Client: This site on a NUDIX hydrolase mixes exposed nonpolar side chains with charged ones. How can a binder cover the first while satisfying the second?

The target: MLILIAGPYRSGTNDDPALIAQNMHQMEEVALAVYRKGHMPVCGEWTALPLIKTAGSTQLGDAIFNELFHPAAVRLIDHCDGVLRVGGPSSGADEMMREAERKGKLRFWALDEITNRILTAPTD

The starting minibinder: PFDYMERQMTPEERREFHKGMRDILPIPMDIFREELLELGVYSEEEVDRIIDDYRDFMLERLR

Here is the predicted structure of the unmutated complex.
């Protein structure tokens, strides 16, 4: 499955780079676990942040960042099989879960809700 | 992007993850192309150049 990892990025950080990095590290720890269950993880930040810089963004929360970041993450859900909610409070991540529901996508709230595909995959 | 996760992966896991990311790359490229056009501040030529630069960056990162 292609599984979107949704969690806080800037929420709760006051834009402190160390706290933002901690949020990314927590999402990436979960992403690694999803990968090792035989699925493909994706974070919206992995795809959007490089693009936003290429488009000319120079600061978090500038016009380019605000216009591209969250809408792209929401559109990415259409291409995913499900969304896994991780981490602390985030209105953006909670919106991702509502969008997954509205789009009929799988919703996961913990790693153990995701089937370990490596151990359960048929060997033909 | 994904540097923290990659440091914990084996070389084989990293190679396979990079291939998976390359395989899905057209998805964010298409999404971002549409978003950039919808903003109305970029010409089609500017959008194409931005997306080409993004693609080249991501493919180099995912070698």
């Amino acid at each position: 499955m292609l599984i979107l990892i949704a969690g806080p990025y800037r929420s709760g950080t006051n834009d402190d780079p160390a706290l933002i990095a901690q949020n990314m590290h927590q999402m990436e720890e979960v992403a690694l676990a999803v990968y090792r269950k035989g699925h493909m993880p994706v974070c919206g930040e992995w795809t959007a942040l490089p693009l936003i810089k290429t488009a000319g963004s120079t600061q978090l929360g500038d016009a380019i960042f605000n216009e591209l970041f969250h809408p792209a993450a929401v559109r990415l859900i259409d291409h995913c099989d499900g969304v896994l909610r991780v981490g602390g409070p985030s209105s953006g991540a909670d919106e991702m879960m509502r969008e997954a529901e509205r789009k009929g996508k799988l919703r996961f709230w913990a790693l153990d809700e995701i089937t370990n595909r490596i151990l359960t995959a048929p060997t033909d | 992007p994904f540097d923290y996760m990659e440091r914990q992966m084996t070389p084989e896991e990293r190679r396979e993850f990079h291939k998976g990311m390359r395989d899905i790359l057209p998805i964010p490229m298409d999404i971002f192309r549409e978003e950039l056009l919808e903003l109305g501040v970029y010409s089609e030529e500017e959008v194409d150049r931005i997306i080409d630069d993004y693609r080249d960056f991501m493919l180099e990162r995912l070698r």

Consultant: The structures and binding effects here are predictions, not measurements, and may be mistaken.

Client: Take M5R with F32T. Binder Met5 touches target Glu28, Ala31, Leu32 and Trp46, and Phe32 touches target Thr47, Ala48, Leu51 and Ala72.

Consultant: Predicted binding is far weaker, with no reliable pose. Burying a charge may be costly, but the two effects can't be separated.

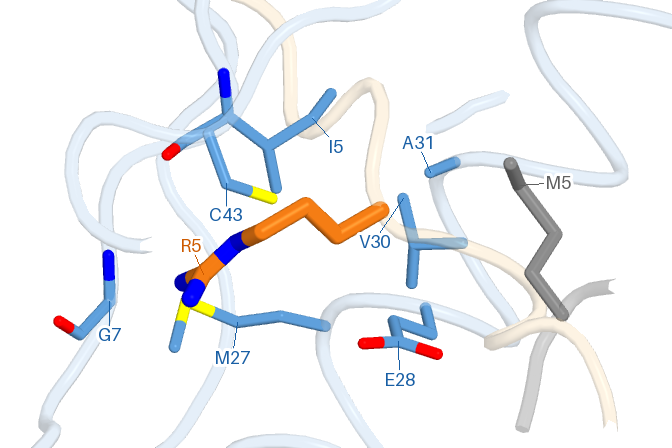
M5R overlaid on the parent pose near target Glu28 and Ala31, with the old side chain gray, the new orange and the target blue. In every panel, a dashed line is a polar contact in that particular model; the text follows the consensus of the predictions, so the two can differ.

Client: What about P1W with E35V? Pro1 meets target Trp46, while Glu35 lies against target Leu68, Pro71, Ala72 and Arg75.

Consultant: This mutant is predicted to bind worse. Trp1 moves to target Pro50, and Val35 loses target Ala72, perhaps for lack of reach.

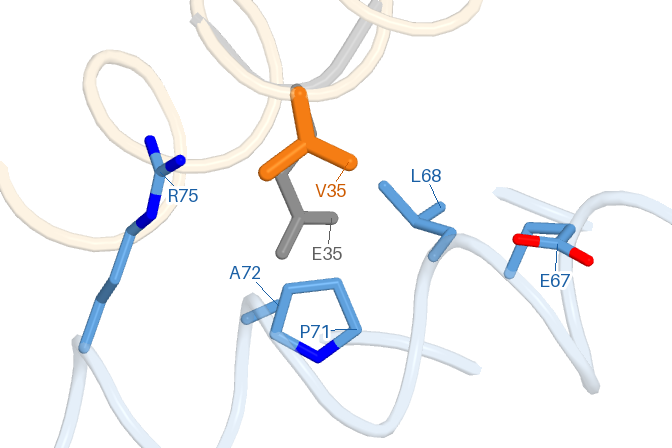
E35V beside target Pro71, Ala72 and Arg75.

Client: And M5N with I31Q? Met5 covers target Leu32 and Trp46; Ile31 covers target Ala72, Arg75 and Leu76.

Consultant: By the model, it is much less likely to bind. No dependable pose emerges, possibly because amides suit these greasy patches poorly.

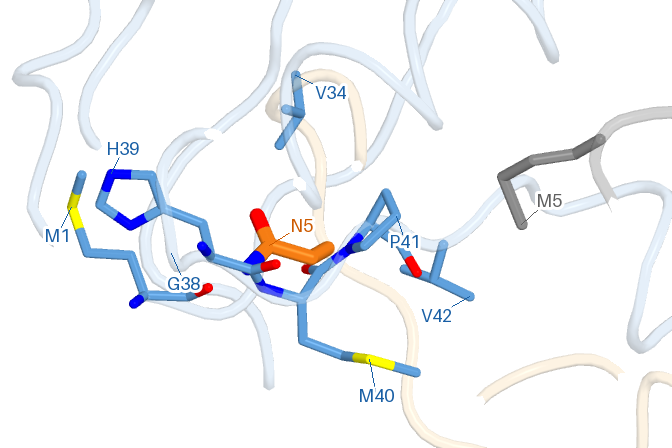
M5N overlaid on the parent pose, with target Met40, Pro41 and Val42.

Client: M9Y with D53S? Met9, in a loop, contacts target Leu32 and Tyr35, while Asp53 grazes target Thr54.

Consultant: The pair is predicted to be very damaging. With the binder's placement uncertain, contacts can't explain why.

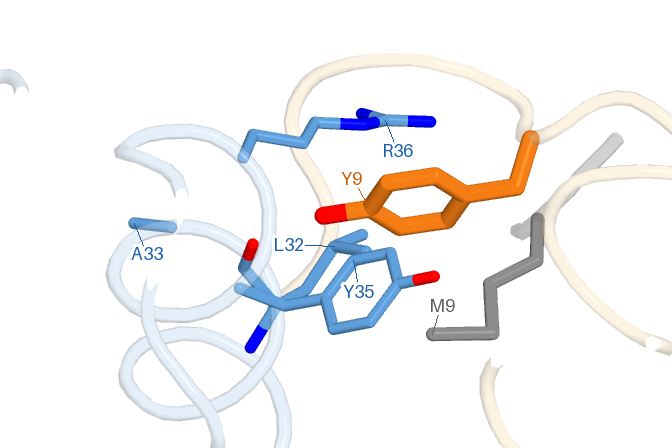
M9Y overlaid on the parent pose near target Leu32 and Tyr35.

Client: E13F with I31V? Glu13 touches target Tyr35 and forms a salt bridge with target Arg36; Ile31 rests against target Leu76.

Consultant: Predicted binding is much weaker, and the pose unresolved. Losing the charge pair, shortening the isoleucine, or both could be responsible.

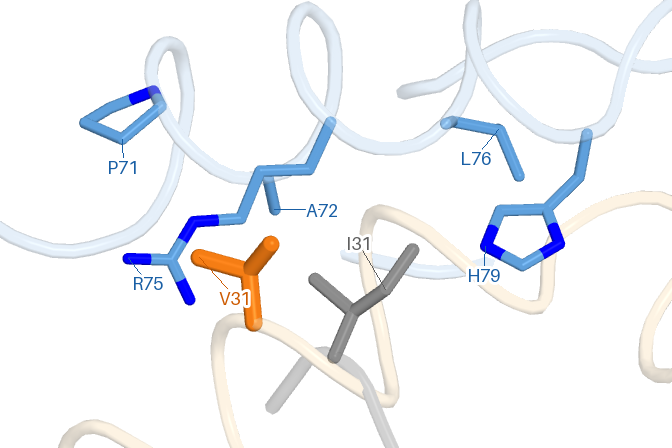
I31V overlaid on the parent pose near target Ala72, Arg75 and Leu76.

Client: Suppose I31N changes that same isoleucine, and F17I replaces the ring against target Tyr35, Met40 and Trp46.

Consultant: That is predicted to bind far worse, without a trustworthy pose. Both substitutions plausibly remove useful nonpolar surface.

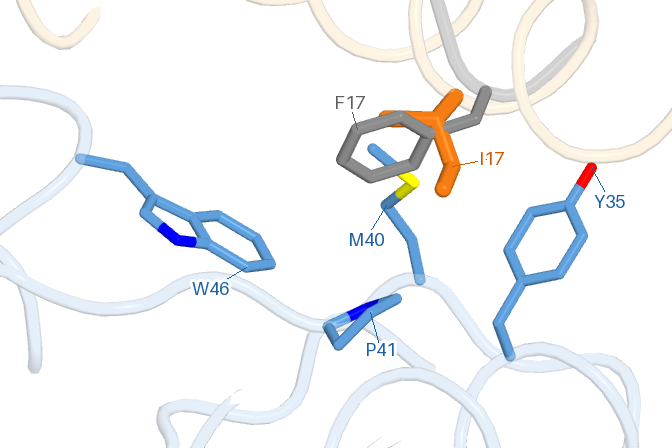
F17I overlaid on the parent pose near target Tyr35, Met40 and Trp46.

Client: M5Y with P28Y? Met5 sits by target Glu28 and Trp46, and Pro28 on target Thr47.

Consultant: They are predicted to diminish binding. Tyr5 adds target Pro41 and Tyr28 adds target Val42 and Leu76, but hydrogen bonds to target Glu28 disappear. The rings may displace the first helix.

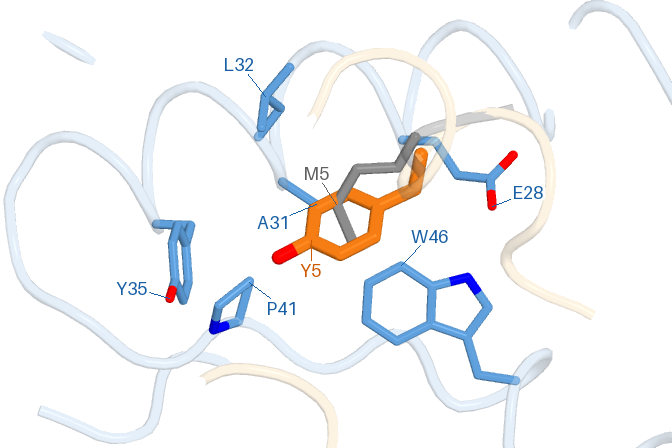
M5Y among target Glu28, Leu32, Pro41 and Trp46.

Client: P28A with F32S? Both old residues touch target Thr47, and Phe32 also reaches target Ala48, Leu51 and Ala72.

Consultant: Predicted binding is stronger, so this becomes the parent sequence. Ala28 keeps target Thr47, Ser32 keeps only target Leu51, and binder Ile24 gains target Met40. Smaller residues, or removing a helical proline, may let the second helix settle better.

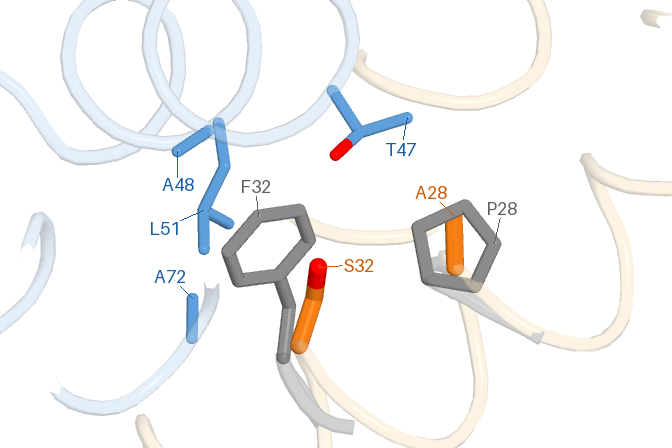
F32S and P28A near target Thr47 and Leu51.

Client: E16G with E35L? Glu16 skims target Tyr35. Binder Glu35 now touches target Pro71 and Ala72 and pairs with target Arg75.

Consultant: These are predicted to boost binding, and both join the parent sequence. Leu35 keeps those neighbors without the salt bridge, Gly16 stays marginal, and Ile24 gains target Leu2 and Val42. Leucine probably suits this largely nonpolar spot.

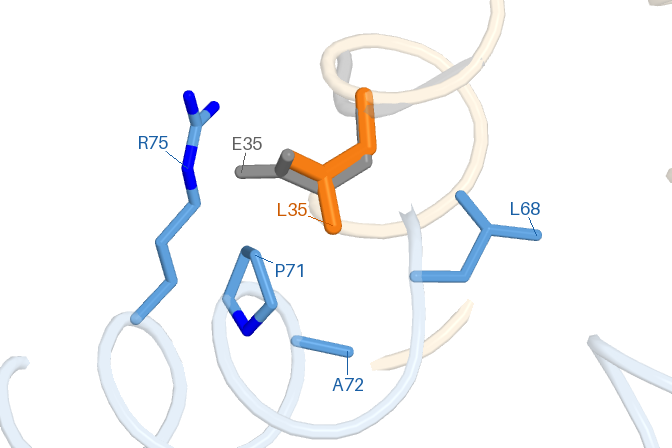
E35L against target Pro71, Ala72 and Arg75.

Client: E13H with L35I? Glu13 pairs with target Arg36, and Leu35 covers target Pro71, Ala72 and Arg75.

Consultant: The model makes this mutant less likely to bind. Ile35 has the same partners, while His13 keeps target Tyr35 but loses the salt bridge, a plausible cause.

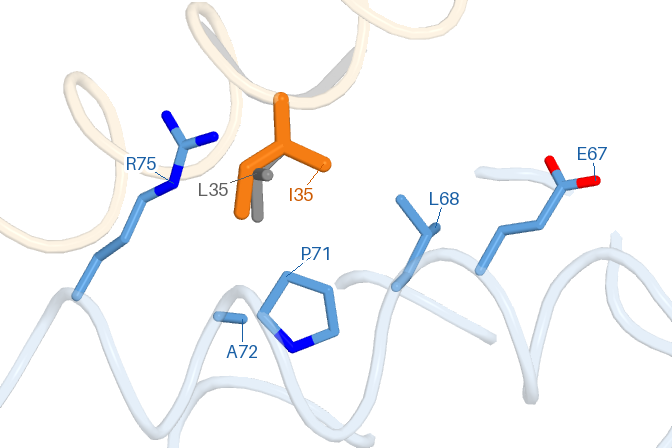
L35I beside target Pro71, Ala72 and Arg75.

Client: E34D with Y54Q? Glu34 pairs with target Arg75. Tyr54 hydrogen-bonds to the backbone of target Thr47 and lies over target Pro50 and Leu51.

Consultant: Weaker binding is predicted. Asp34 hardly reaches the arginine, and Gln54 loses target Thr47, suggesting that reach matters at one or both positions.

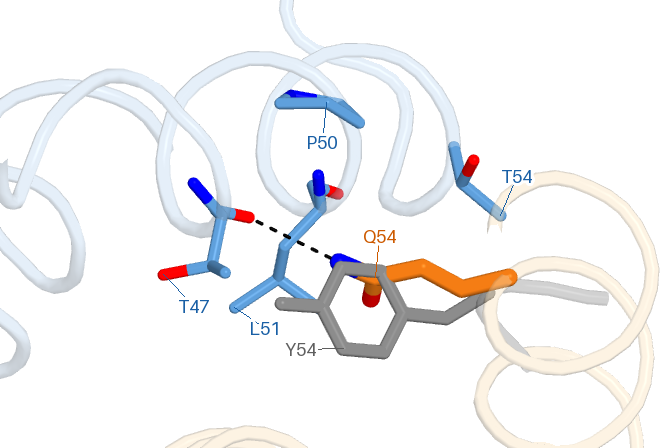
Y54Q near target Thr47, Pro50 and Leu51.

Client: Q8L with R49Q? Gln8 contacts target Leu32 and Arg36; binder Arg49 has no lasting target partner.

Consultant: They are predicted to be tolerated, with binding about unchanged, and the parent sequence stays. Leu8 preserves the contacts and Gln49 remains unengaged, which may explain it.

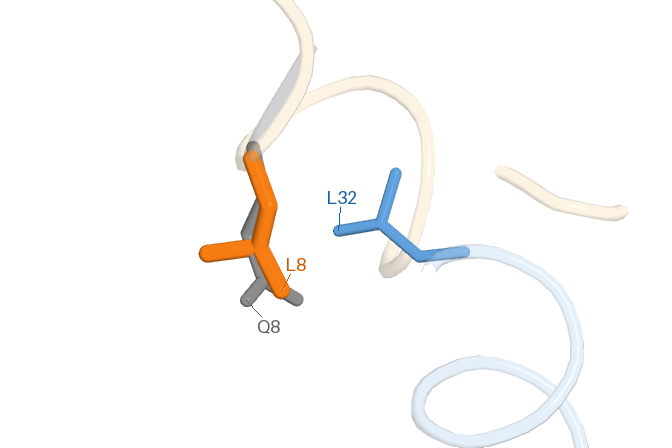
Q8L beside target Leu32.

Client: F2W with L36F? Phe2 leans on target Trp46, and Leu36 on target Leu68.

Consultant: This mutant is predicted to bind worse. Trp2 keeps its partner and Phe36 adds target Leu51 and Ala55, but binder Leu39 loses target Leu68. Extra bulk may crowd its neighbors.

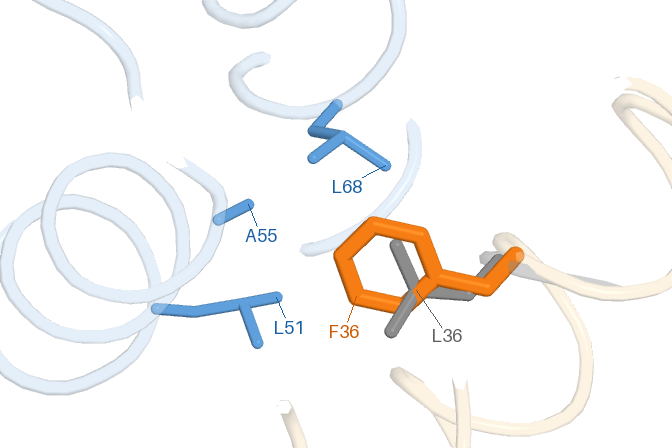
L36F among target Leu51, Ala55 and Leu68.

Client: M21A with L35F? Met21 covers target Met40 and Trp46, while Leu35 sits over target Ala72.

Consultant: Predicted binding is far weaker. Ala21 scarcely reaches target Met40, and Phe35 trades target Ala72 for Glu67 and Leu68. A gap at one site may compound crowding at the other.

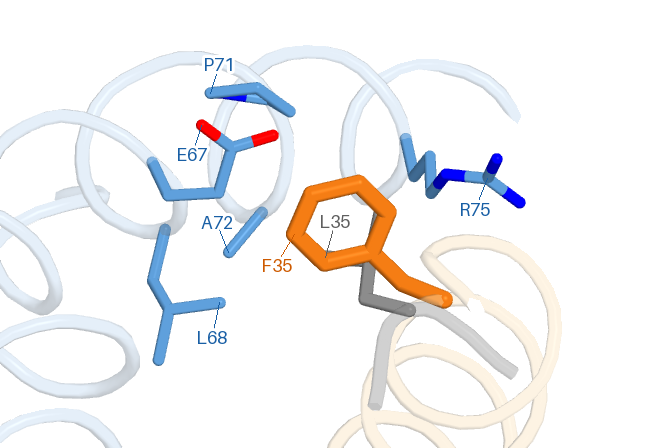
L35F near target Glu67, Leu68 and Pro71.

Client: F2Y with E13L? Phe2 meets target Trp46, and Glu13 target Tyr35 and Arg36.

Consultant: The combination is predicted to be damaging. Tyr2 keeps target Trp46 and Leu13 keeps target Tyr35, but the salt bridge goes, as does binder Tyr4's hydrogen bond to target Glu29. Either loss could matter.

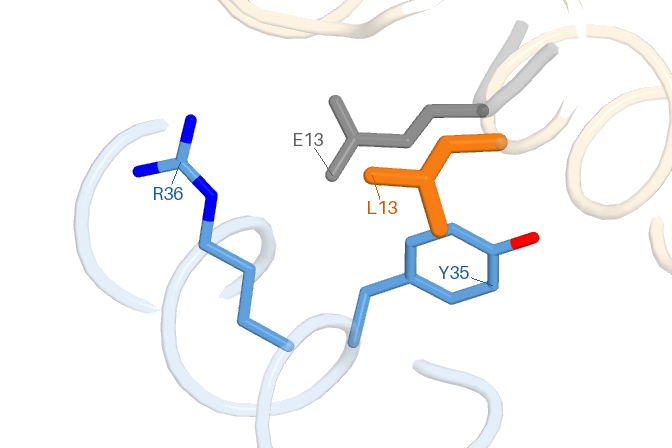
E13L beside target Tyr35 and Arg36.

Client: L39M with Y42F? Leu39 touches target Glu67 and Leu68, and Tyr42 hydrogen-bonds to the backbone of target Ala55.

Consultant: This pair is predicted to be advantageous and enters the parent sequence. Met39 additionally reaches target Ile64, while Phe42 only brushes target Ala55. Methionine's longer, flexible chain may outweigh the lost hydrogen bond.

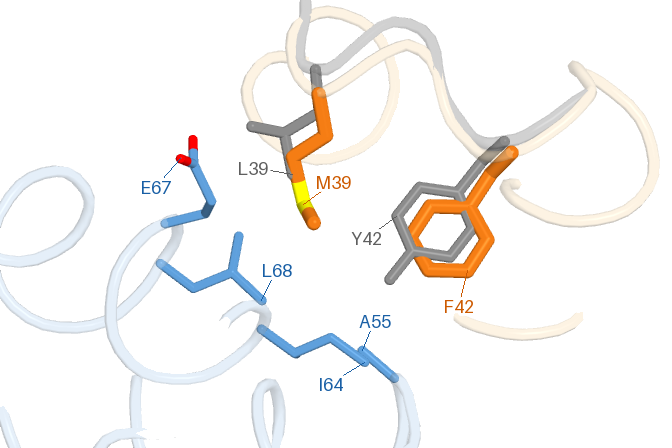
L39M and Y42F near target Ala55, Ile64, Glu67 and Leu68.

Client: L35Y with L36M? Leu35 contacts target Pro71, Ala72 and Arg75, and Leu36 target Leu68.

Consultant: It is far less likely to bind, by the model. The new tyrosine hydrogen-bonds to the backbone of target Glu67, but it and binder Ile31 lose target Ala72. Met36 makes only glancing contacts, and Met39 loses target Ile64. The ring may push the helix away.

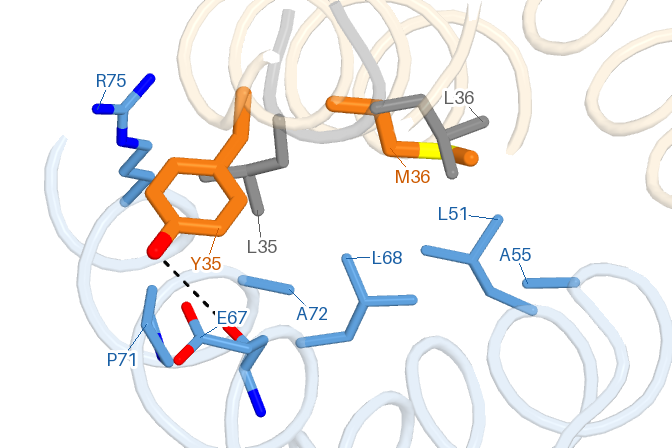
L35Y and L36M near target Leu51, Glu67, Leu68 and Ala72.

Client: Which design is best overall?

Consultant: The one carrying E16G, P28A, F32S, E35L, L39M and Y42F. Its predicted binding is far stronger than the starting design's, and its interface is confidently modelled.

Its sequence: PFDYMERQMTPEERRGFHKGMRDILPIAMDISRELLLEMGVFSEEEVDRIIDDYRDFMLERLR

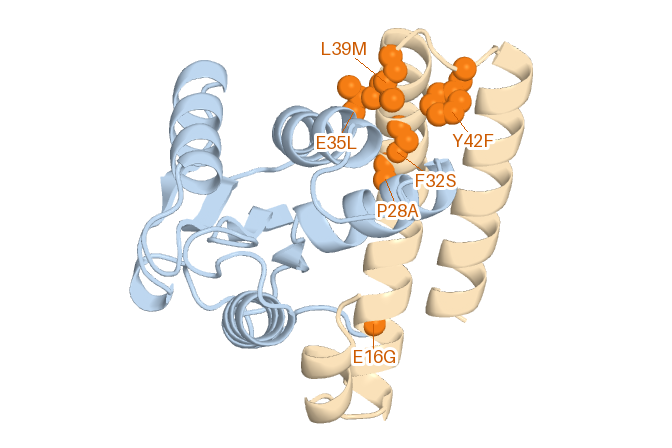
The final complex, with the target pale blue, the binder pale orange and the changed side chains as orange spheres.

Client: So what does this target want from a binder?

Consultant: The predictions favor broad nonpolar coverage: binder Met5, Phe17 and Met21 around target Trp46, Met9 by target Leu32, Ile31 and Leu35 over target Ala72, and Leu36 and Met39 on target Leu68. They also favor small residues at binder positions 28 and 32, glutamates at 13 and 34 for target Arg36 and Arg75, and Tyr54 reaching the backbone of target Thr47.

They disfavor mutants with polar residues at binder positions 5 or 31, aromatic rings at 28, 35 or 36, valine or isoleucine at 35, or no negative charge at 13. Because the substitutions come in pairs, each single-position preference remains an inference.